Scientist: A methionine stands out on this helical face, where a tyrosine and an isoleucine from the nanobody meet it. The target is an HPt domain-containing protein from Planctomycetota.

Its sequence is: MAGLTADQRQRFSAALTRLDGDEDTLVMLAEMVTEDAPTMVAQLESEIDSGKLEDVAQTGHALKGLLSTFETGQPVSDLQPIIEAARSGDSGEVAVLFKSAQPRLRELVSEIGNLS

The starting nanobody is: QVQLVETGGGLVQPGGSLRLSCTASGFLVNFGSMNWVRQAPGKGLEWLSGIRIRSGKTYYADSVKGRFTISRDNAKNTLYLQMNSLQPDDTAVYFCAKDQTGGILGFILGGPFDYWGQGTQVTVSS

Colleague: That is target Met32, numbering each chain sequentially rather than by an antibody scheme. All structures and binding effects here are predictions, and experiments might show something different.

Scientist: In the binder's CDR1 loop, Phe31 rests against target Thr39, Met40 and Gln43. What does Phe31 to Ile do?

Colleague: This mutant is disfavored by the calculation and has no reliable pose. Perhaps the shorter, branched side chain fits that surface poorly. The parent sequence, meaning the best design so far, stays unchanged.

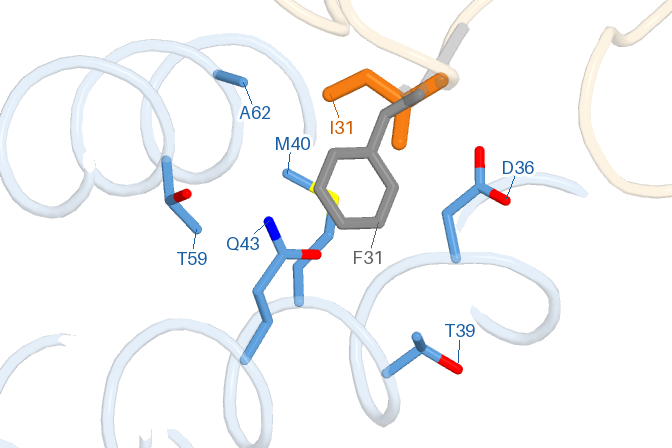
Binder Phe31 to Ile near target Thr39, Met40 and Gln43, with the old side chain gray, the new one orange and target residues blue. In every panel, a dashed line is a polar contact in that particular model; the discussion ignores those that don't recur across predictions.

Scientist: In CDR3, Ile104 touches target Leu29 and Met32, while Phe107 has no consistent partner. What about Ile104 to Pro with Phe107 to Ile?

Colleague: The calculation favors the pair, which enters the parent sequence. Pro104 keeps both contacts and adds target Leu66, while Ile107 reaches Met32. Binder Arg52 and Arg54 gain hydrogen bonds to the target backbone. Better coverage of the hydrophobic patch may explain it, though neither edit can be credited alone.

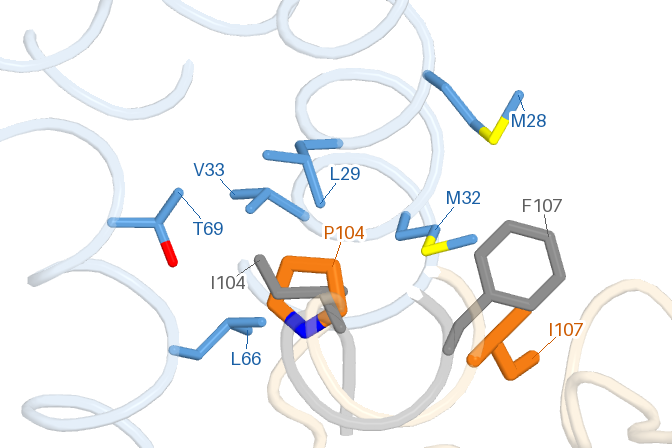
Binder Ile104 to Pro and Phe107 to Ile beside target Leu29, Met32 and Leu66.

Scientist: Arg54 in CDR2 forms a salt bridge with target Asp36 and hydrogen bonds to Thr39 and the Glu35 backbone. How does Arg54 to Pro fare?

Colleague: It is strongly disfavored, and no dependable pose emerges. Proline has neither the charge nor the hydrogen bond donors that this acidic stretch probably calls for.

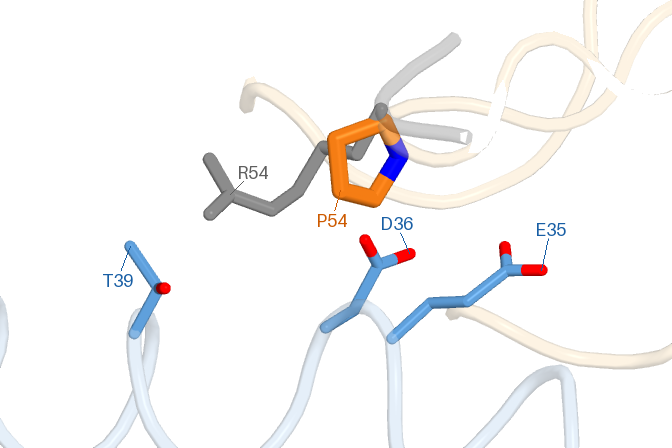
Binder Arg54 to Pro, overlaid on the earlier pose, with target Glu35, Asp36 and Thr39.

Scientist: Take Ser55 to Asp, Tyr59 to Asn and Thr101 to Lys together. The serine hydrogen bonds to target Glu35, the tyrosine covers Met32, and the threonine meets Ala62 and Gly65.

Colleague: The calculation heavily disfavors this mutant and cannot place it with confidence. Aspartate could repel Glu35, asparagine offers less nonpolar surface, and lysine may be too long, but their effects cannot be separated.

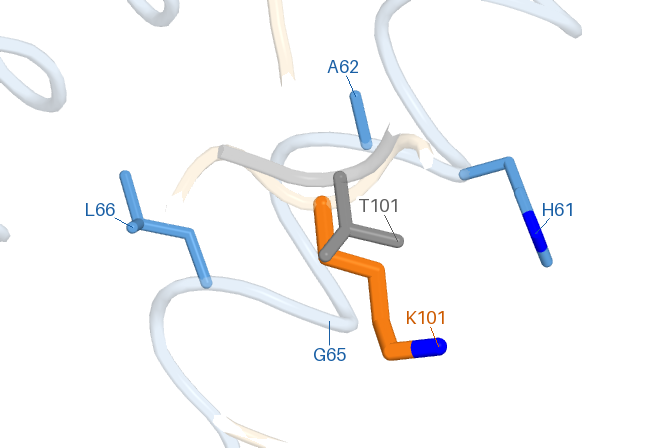
Binder Thr101 to Lys near target His61, Ala62, Gly65 and Leu66.

Scientist: What about Gln100 to Asp, Gly106 to Asp and Ile108 to Val? Gln100 grazes target Ala62, Gly106 has no stable contact, and Ile108 lies against target Met28 and Leu29.

Colleague: Together they are favored, and all three carry forward. Asp106 forms a salt bridge with target Arg18, Val108 keeps Leu29, and Asp100 has no lasting partner. The pose shifts, bringing binder framework residue Trp47 onto target Met28 and Met32, and binder Phe31 onto Ala62. The new charge pair plausibly contributes.

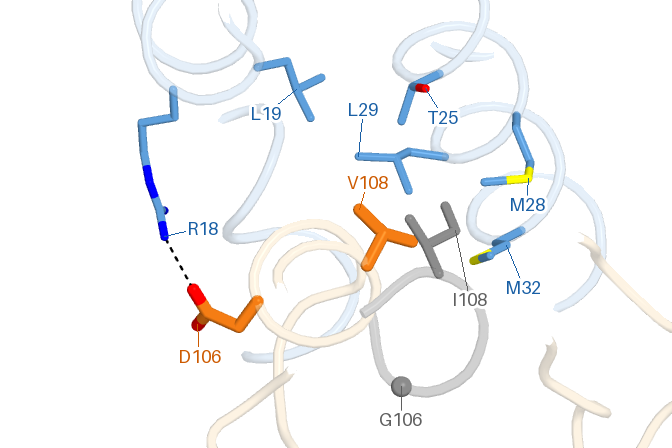
Binder Ile108 to Val and Gly106 to Asp with target Arg18, Met28 and Leu29.

Scientist: Binder Gly103 only brushes target Gly65, Ser68 and Thr69. What happens with Gly103 to Pro?

Colleague: That edit is favored by the calculation and joins the parent sequence. Proline makes the same faint contacts, and binder Pro104 loses target Leu29, so contacts do not explain the gain. Proline restricts the backbone and may hold the loop in a suitable shape.

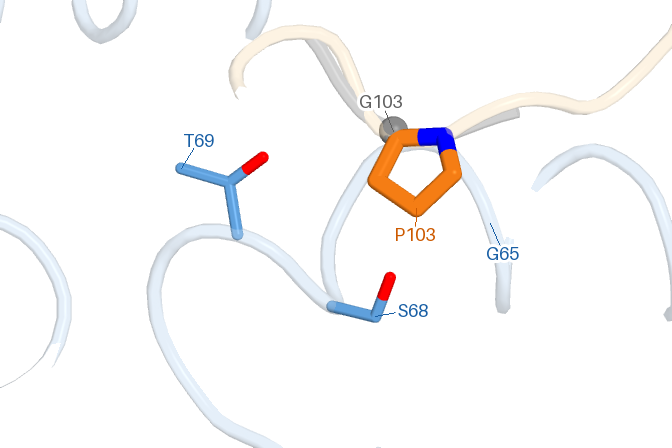
Binder Gly103 to Pro beside target Gly65, Ser68 and Thr69.

Scientist: Phe31 now touches target Met40, Gln58, Thr59 and Ala62, Pro103 has those faint contacts, and Pro104 meets target Leu66. Suppose we combine Phe31 to Tyr, Pro103 to Gln and Pro104 to Ile?

Colleague: The combination is disfavored by a wide margin. Tyr31 keeps Met40 and Ala62, Gln103 hardly engages, and Ile104 touches target Leu29, Met32 and Leu66. Removing both prolines may loosen the loop, although the tyrosine could also matter.

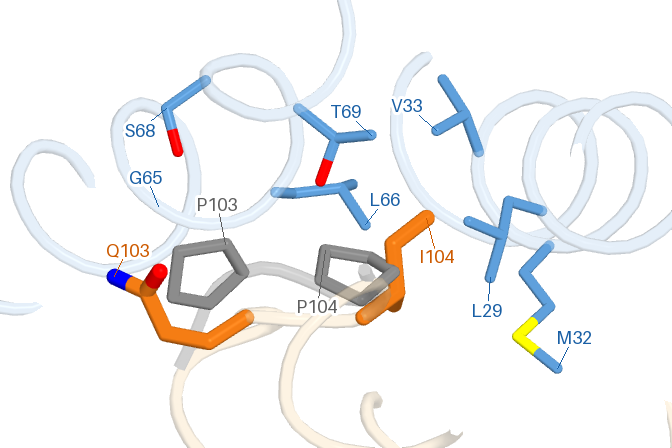
Binder Pro104 to Ile and Pro103 to Gln near target Leu29, Met32, Gly65 and Leu66.

Scientist: Binder Leu105 nestles among target Ala15, Arg18, Leu19, Leu29 and Thr69, its backbone hydrogen bonding to Thr69. With Phe31 and Pro103 starting as before, what of Phe31 to Val, Pro103 to Gln and Leu105 to Asn?

Colleague: The calculation strongly disfavors them, leaving the pose uncertain. A polar amide in that largely nonpolar pocket is one likely cost among the three edits.

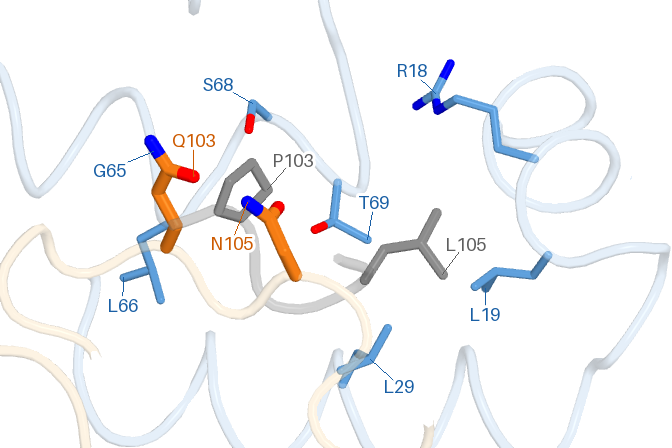
Binder Leu105 to Asn and Pro103 to Gln with target Leu19, Leu29, Gly65 and Thr69.

Scientist: And Asp106 to Ser alone, where the binder's aspartate pairs with target Arg18?

Colleague: It is sharply disfavored. Serine finds no steady partner, and binder Leu105 loses target Ala15. This suggests that the salt bridge matters and may help seat the neighboring leucine.

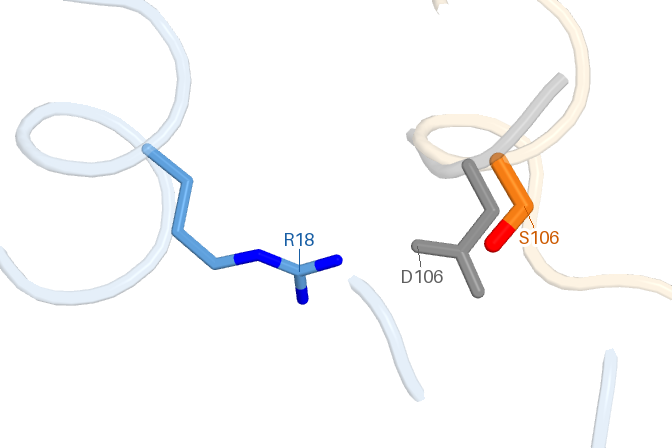
Binder Asp106 to Ser beside target Arg18.

Scientist: What does Leu105 to Gly do in the pocket around target Leu19 and Leu29?

Colleague: The calculation disfavors it heavily. Glycine only skims target Leu29 and Thr69. Removing the side chain presumably leaves the pocket empty and the loop more flexible.

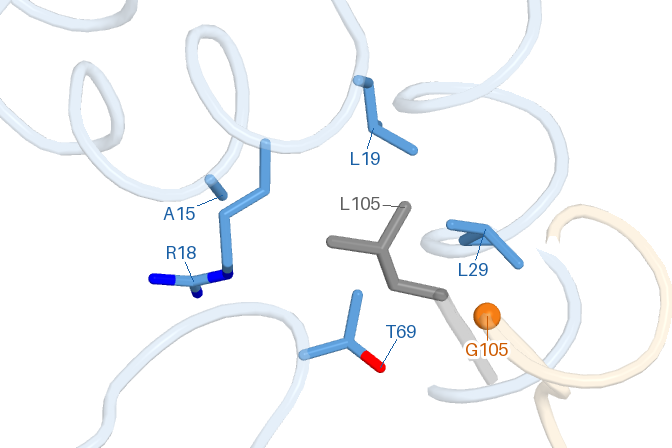
Binder Leu105 to Gly with target Ala15, Arg18, Leu19, Leu29 and Thr69.

Scientist: Suppose that pocket edit, Leu105 to Gly, comes with Leu109 to Pro. Binder Leu109 lightly touches target Arg18 and Leu19.

Colleague: This mutant is also strongly disfavored. Neither new residue holds a contact, and the pose shifts, taking binder Phe31 off target Gln58, Thr59 and Ala62. Proline apparently cannot make up for the missing pocket side chain.

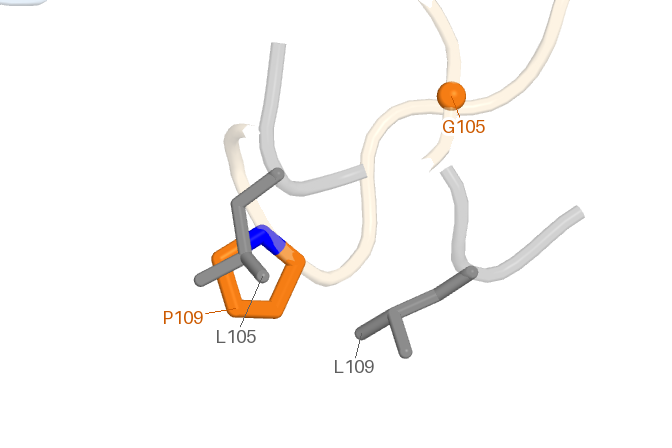
Binder Leu105 to Gly and Leu109 to Pro, with the old binder overlaid on the new pose.

Scientist: Thr101 sits against target His61 and Ala62, and Pro103 still grazes the stretch around Gly65. How about Thr101 to Ser with Pro103 to Gly?

Colleague: They are disfavored by a large margin. Yet Ser101 hydrogen bonds to His61, and Gly103 makes a backbone hydrogen bond with Gly65. Added flexibility may outweigh those bonds, consistent with the earlier preference for proline, and threonine's methyl group may be missed too.

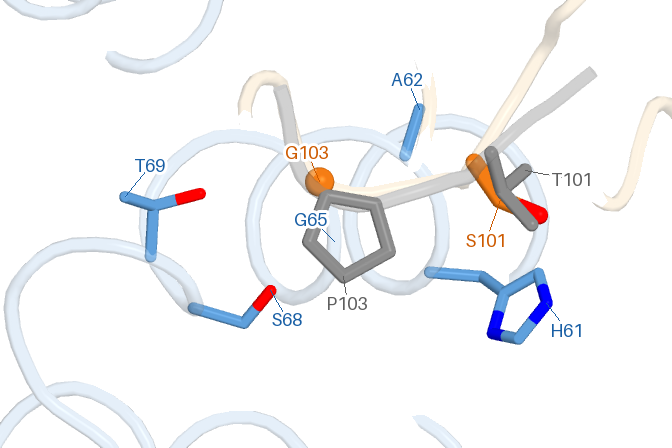
Binder Thr101 to Ser and Pro103 to Gly near target His61, Ala62 and Gly65.

Scientist: Back in the pocket between target Ala15, Leu19, Leu29 and Thr69, how does Leu105 to Trp fare?

Colleague: The calculation strongly disfavors it. Tryptophan touches only Thr69, and the backbone hydrogen bond is gone. Its rings seem too large, so the pocket probably selects for size as well as hydrophobicity.

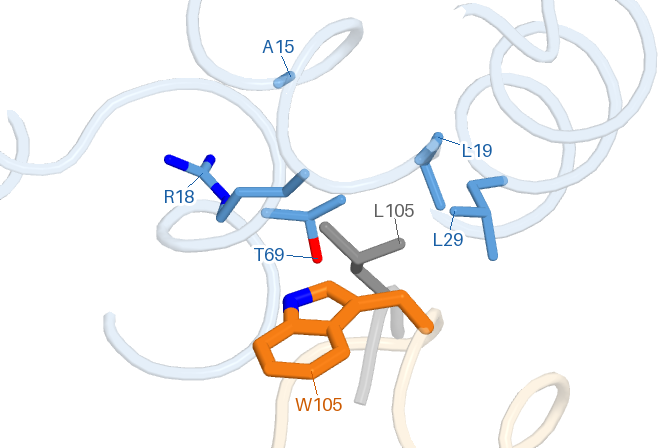
Binder Leu105 to Trp with target Ala15, Arg18, Leu19, Leu29 and Thr69.

Scientist: What about Thr101 to Tyr, at the contact with target His61 and Ala62?

Colleague: That mutant is heavily disfavored. Tyrosine hydrogen bonds to target Asp36 and touches Met40, Ala62 and Leu66, but the pose shifts and binder Phe31 loses target Gln58, Thr59 and Ala62. The ring may win its contacts by displacing the rest of the binder.

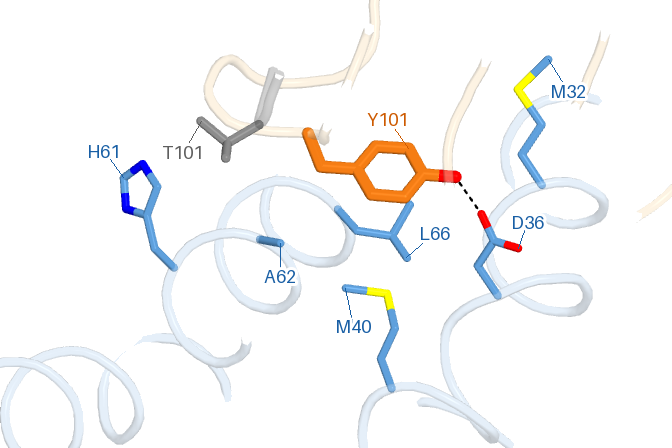
Binder Thr101 to Tyr among target Asp36, Met40, His61, Ala62 and Leu66.

Scientist: Consider Pro104 to Ile, Asp106 to Ser and Val108 to Ile. The current residues meet target Leu66, Arg18 and Leu29, respectively.

Colleague: The set is disfavored by the calculation. Ile104 spreads across the hydrophobic patch and makes backbone hydrogen bonds to target Gly65 and Thr69, while Ile108 adds Thr25. The salt bridge disappears. The added contacts may partly compensate, since Asp106 to Ser alone costs more.

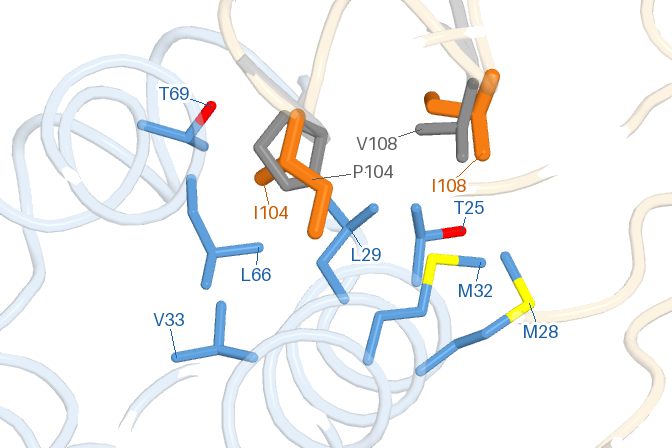
Binder Pro104 to Ile and Val108 to Ile near target Thr25, Leu29, Met32 and Leu66.

Scientist: What does Phe31 to Glu do, given the ring's contacts with target Met40, Gln58, Thr59 and Ala62?

Colleague: The calculation favors it, and it enters the parent sequence. Glutamate keeps only Ala62, so its own contacts do not explain the result. Binder Arg54 gains packing against target Asp36 and Thr39, and Ser55 against Glu35, so CDR2 may settle more closely.

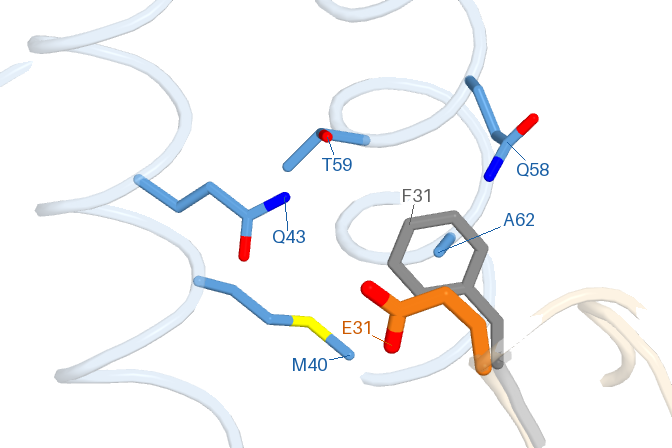
Binder Phe31 to Glu with target Met40, Gln58, Thr59 and Ala62.

Scientist: Binder Tyr59 lies over target Met28 and Met32. What happens with Tyr59 to Trp?

Colleague: It is strongly disfavored. Tryptophan keeps both methionines and adds the target's Glu31 and Glu35, but binder Arg52 loses its packing on Met32, and Arg54 loses target Thr39. The larger ring probably disturbs its CDR2 neighbors.

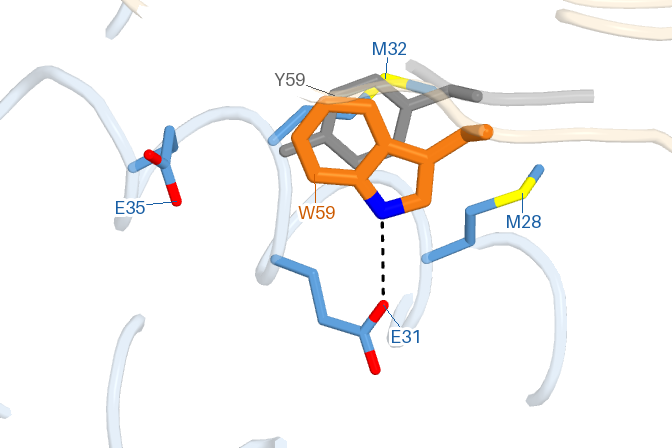
Binder Tyr59 to Trp beside target Met28, Glu31, Met32 and Glu35.

Scientist: Which design comes out best overall?

Colleague: The one carrying Phe31 to Glu, Gln100 to Asp, Gly103 to Pro, Ile104 to Pro, Gly106 to Asp, Phe107 to Ile and Ile108 to Val. It is strongly favored over the start, with a confidently predicted interface.

Its sequence is: QVQLVETGGGLVQPGGSLRLSCTASGFLVNEGSMNWVRQAPGKGLEWLSGIRIRSGKTYYADSVKGRFTISRDNAKNTLYLQMNSLQPDDTAVYFCAKDDTGPPLDIVLGGPFDYWGQGTQVTVSS

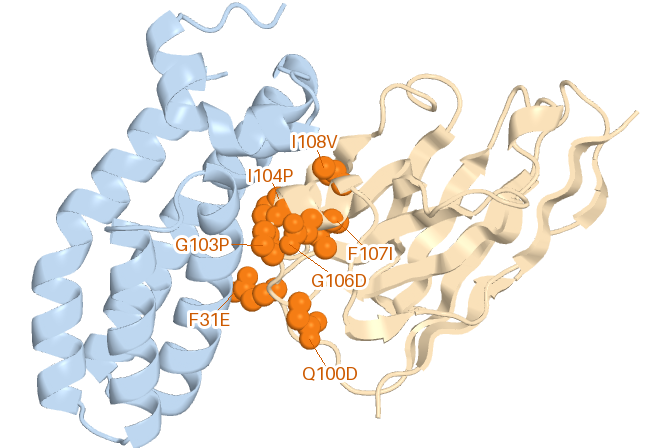
The final complex, with the target pale blue, the binder pale orange and side chains that differ from the start as orange spheres.

Scientist: So what does this target want from a binder?

Colleague: In CDR3, the predictions favor leucine at 105 for the pocket around target Leu19 and Leu29, aspartate at 106 facing Arg18, and proline at 103, probably for loop shape. Compact Thr101 suits target His61 and Ala62. Pro104 and Val108 cover nonpolar surface, though neither edit is isolated.

In CDR2, they favor keeping Arg52 and Arg54 by target Asp36, and Tyr59 over Met28 and Met32. Binder position 31 needs no ring in the later pose, where glutamate is preferred to phenylalanine.

They disfavor emptying or overfilling the leucine pocket, removing the salt bridges at binder positions 54 and 106, and adding bulk at 59 or 101, even when the larger side chain touches more of the target.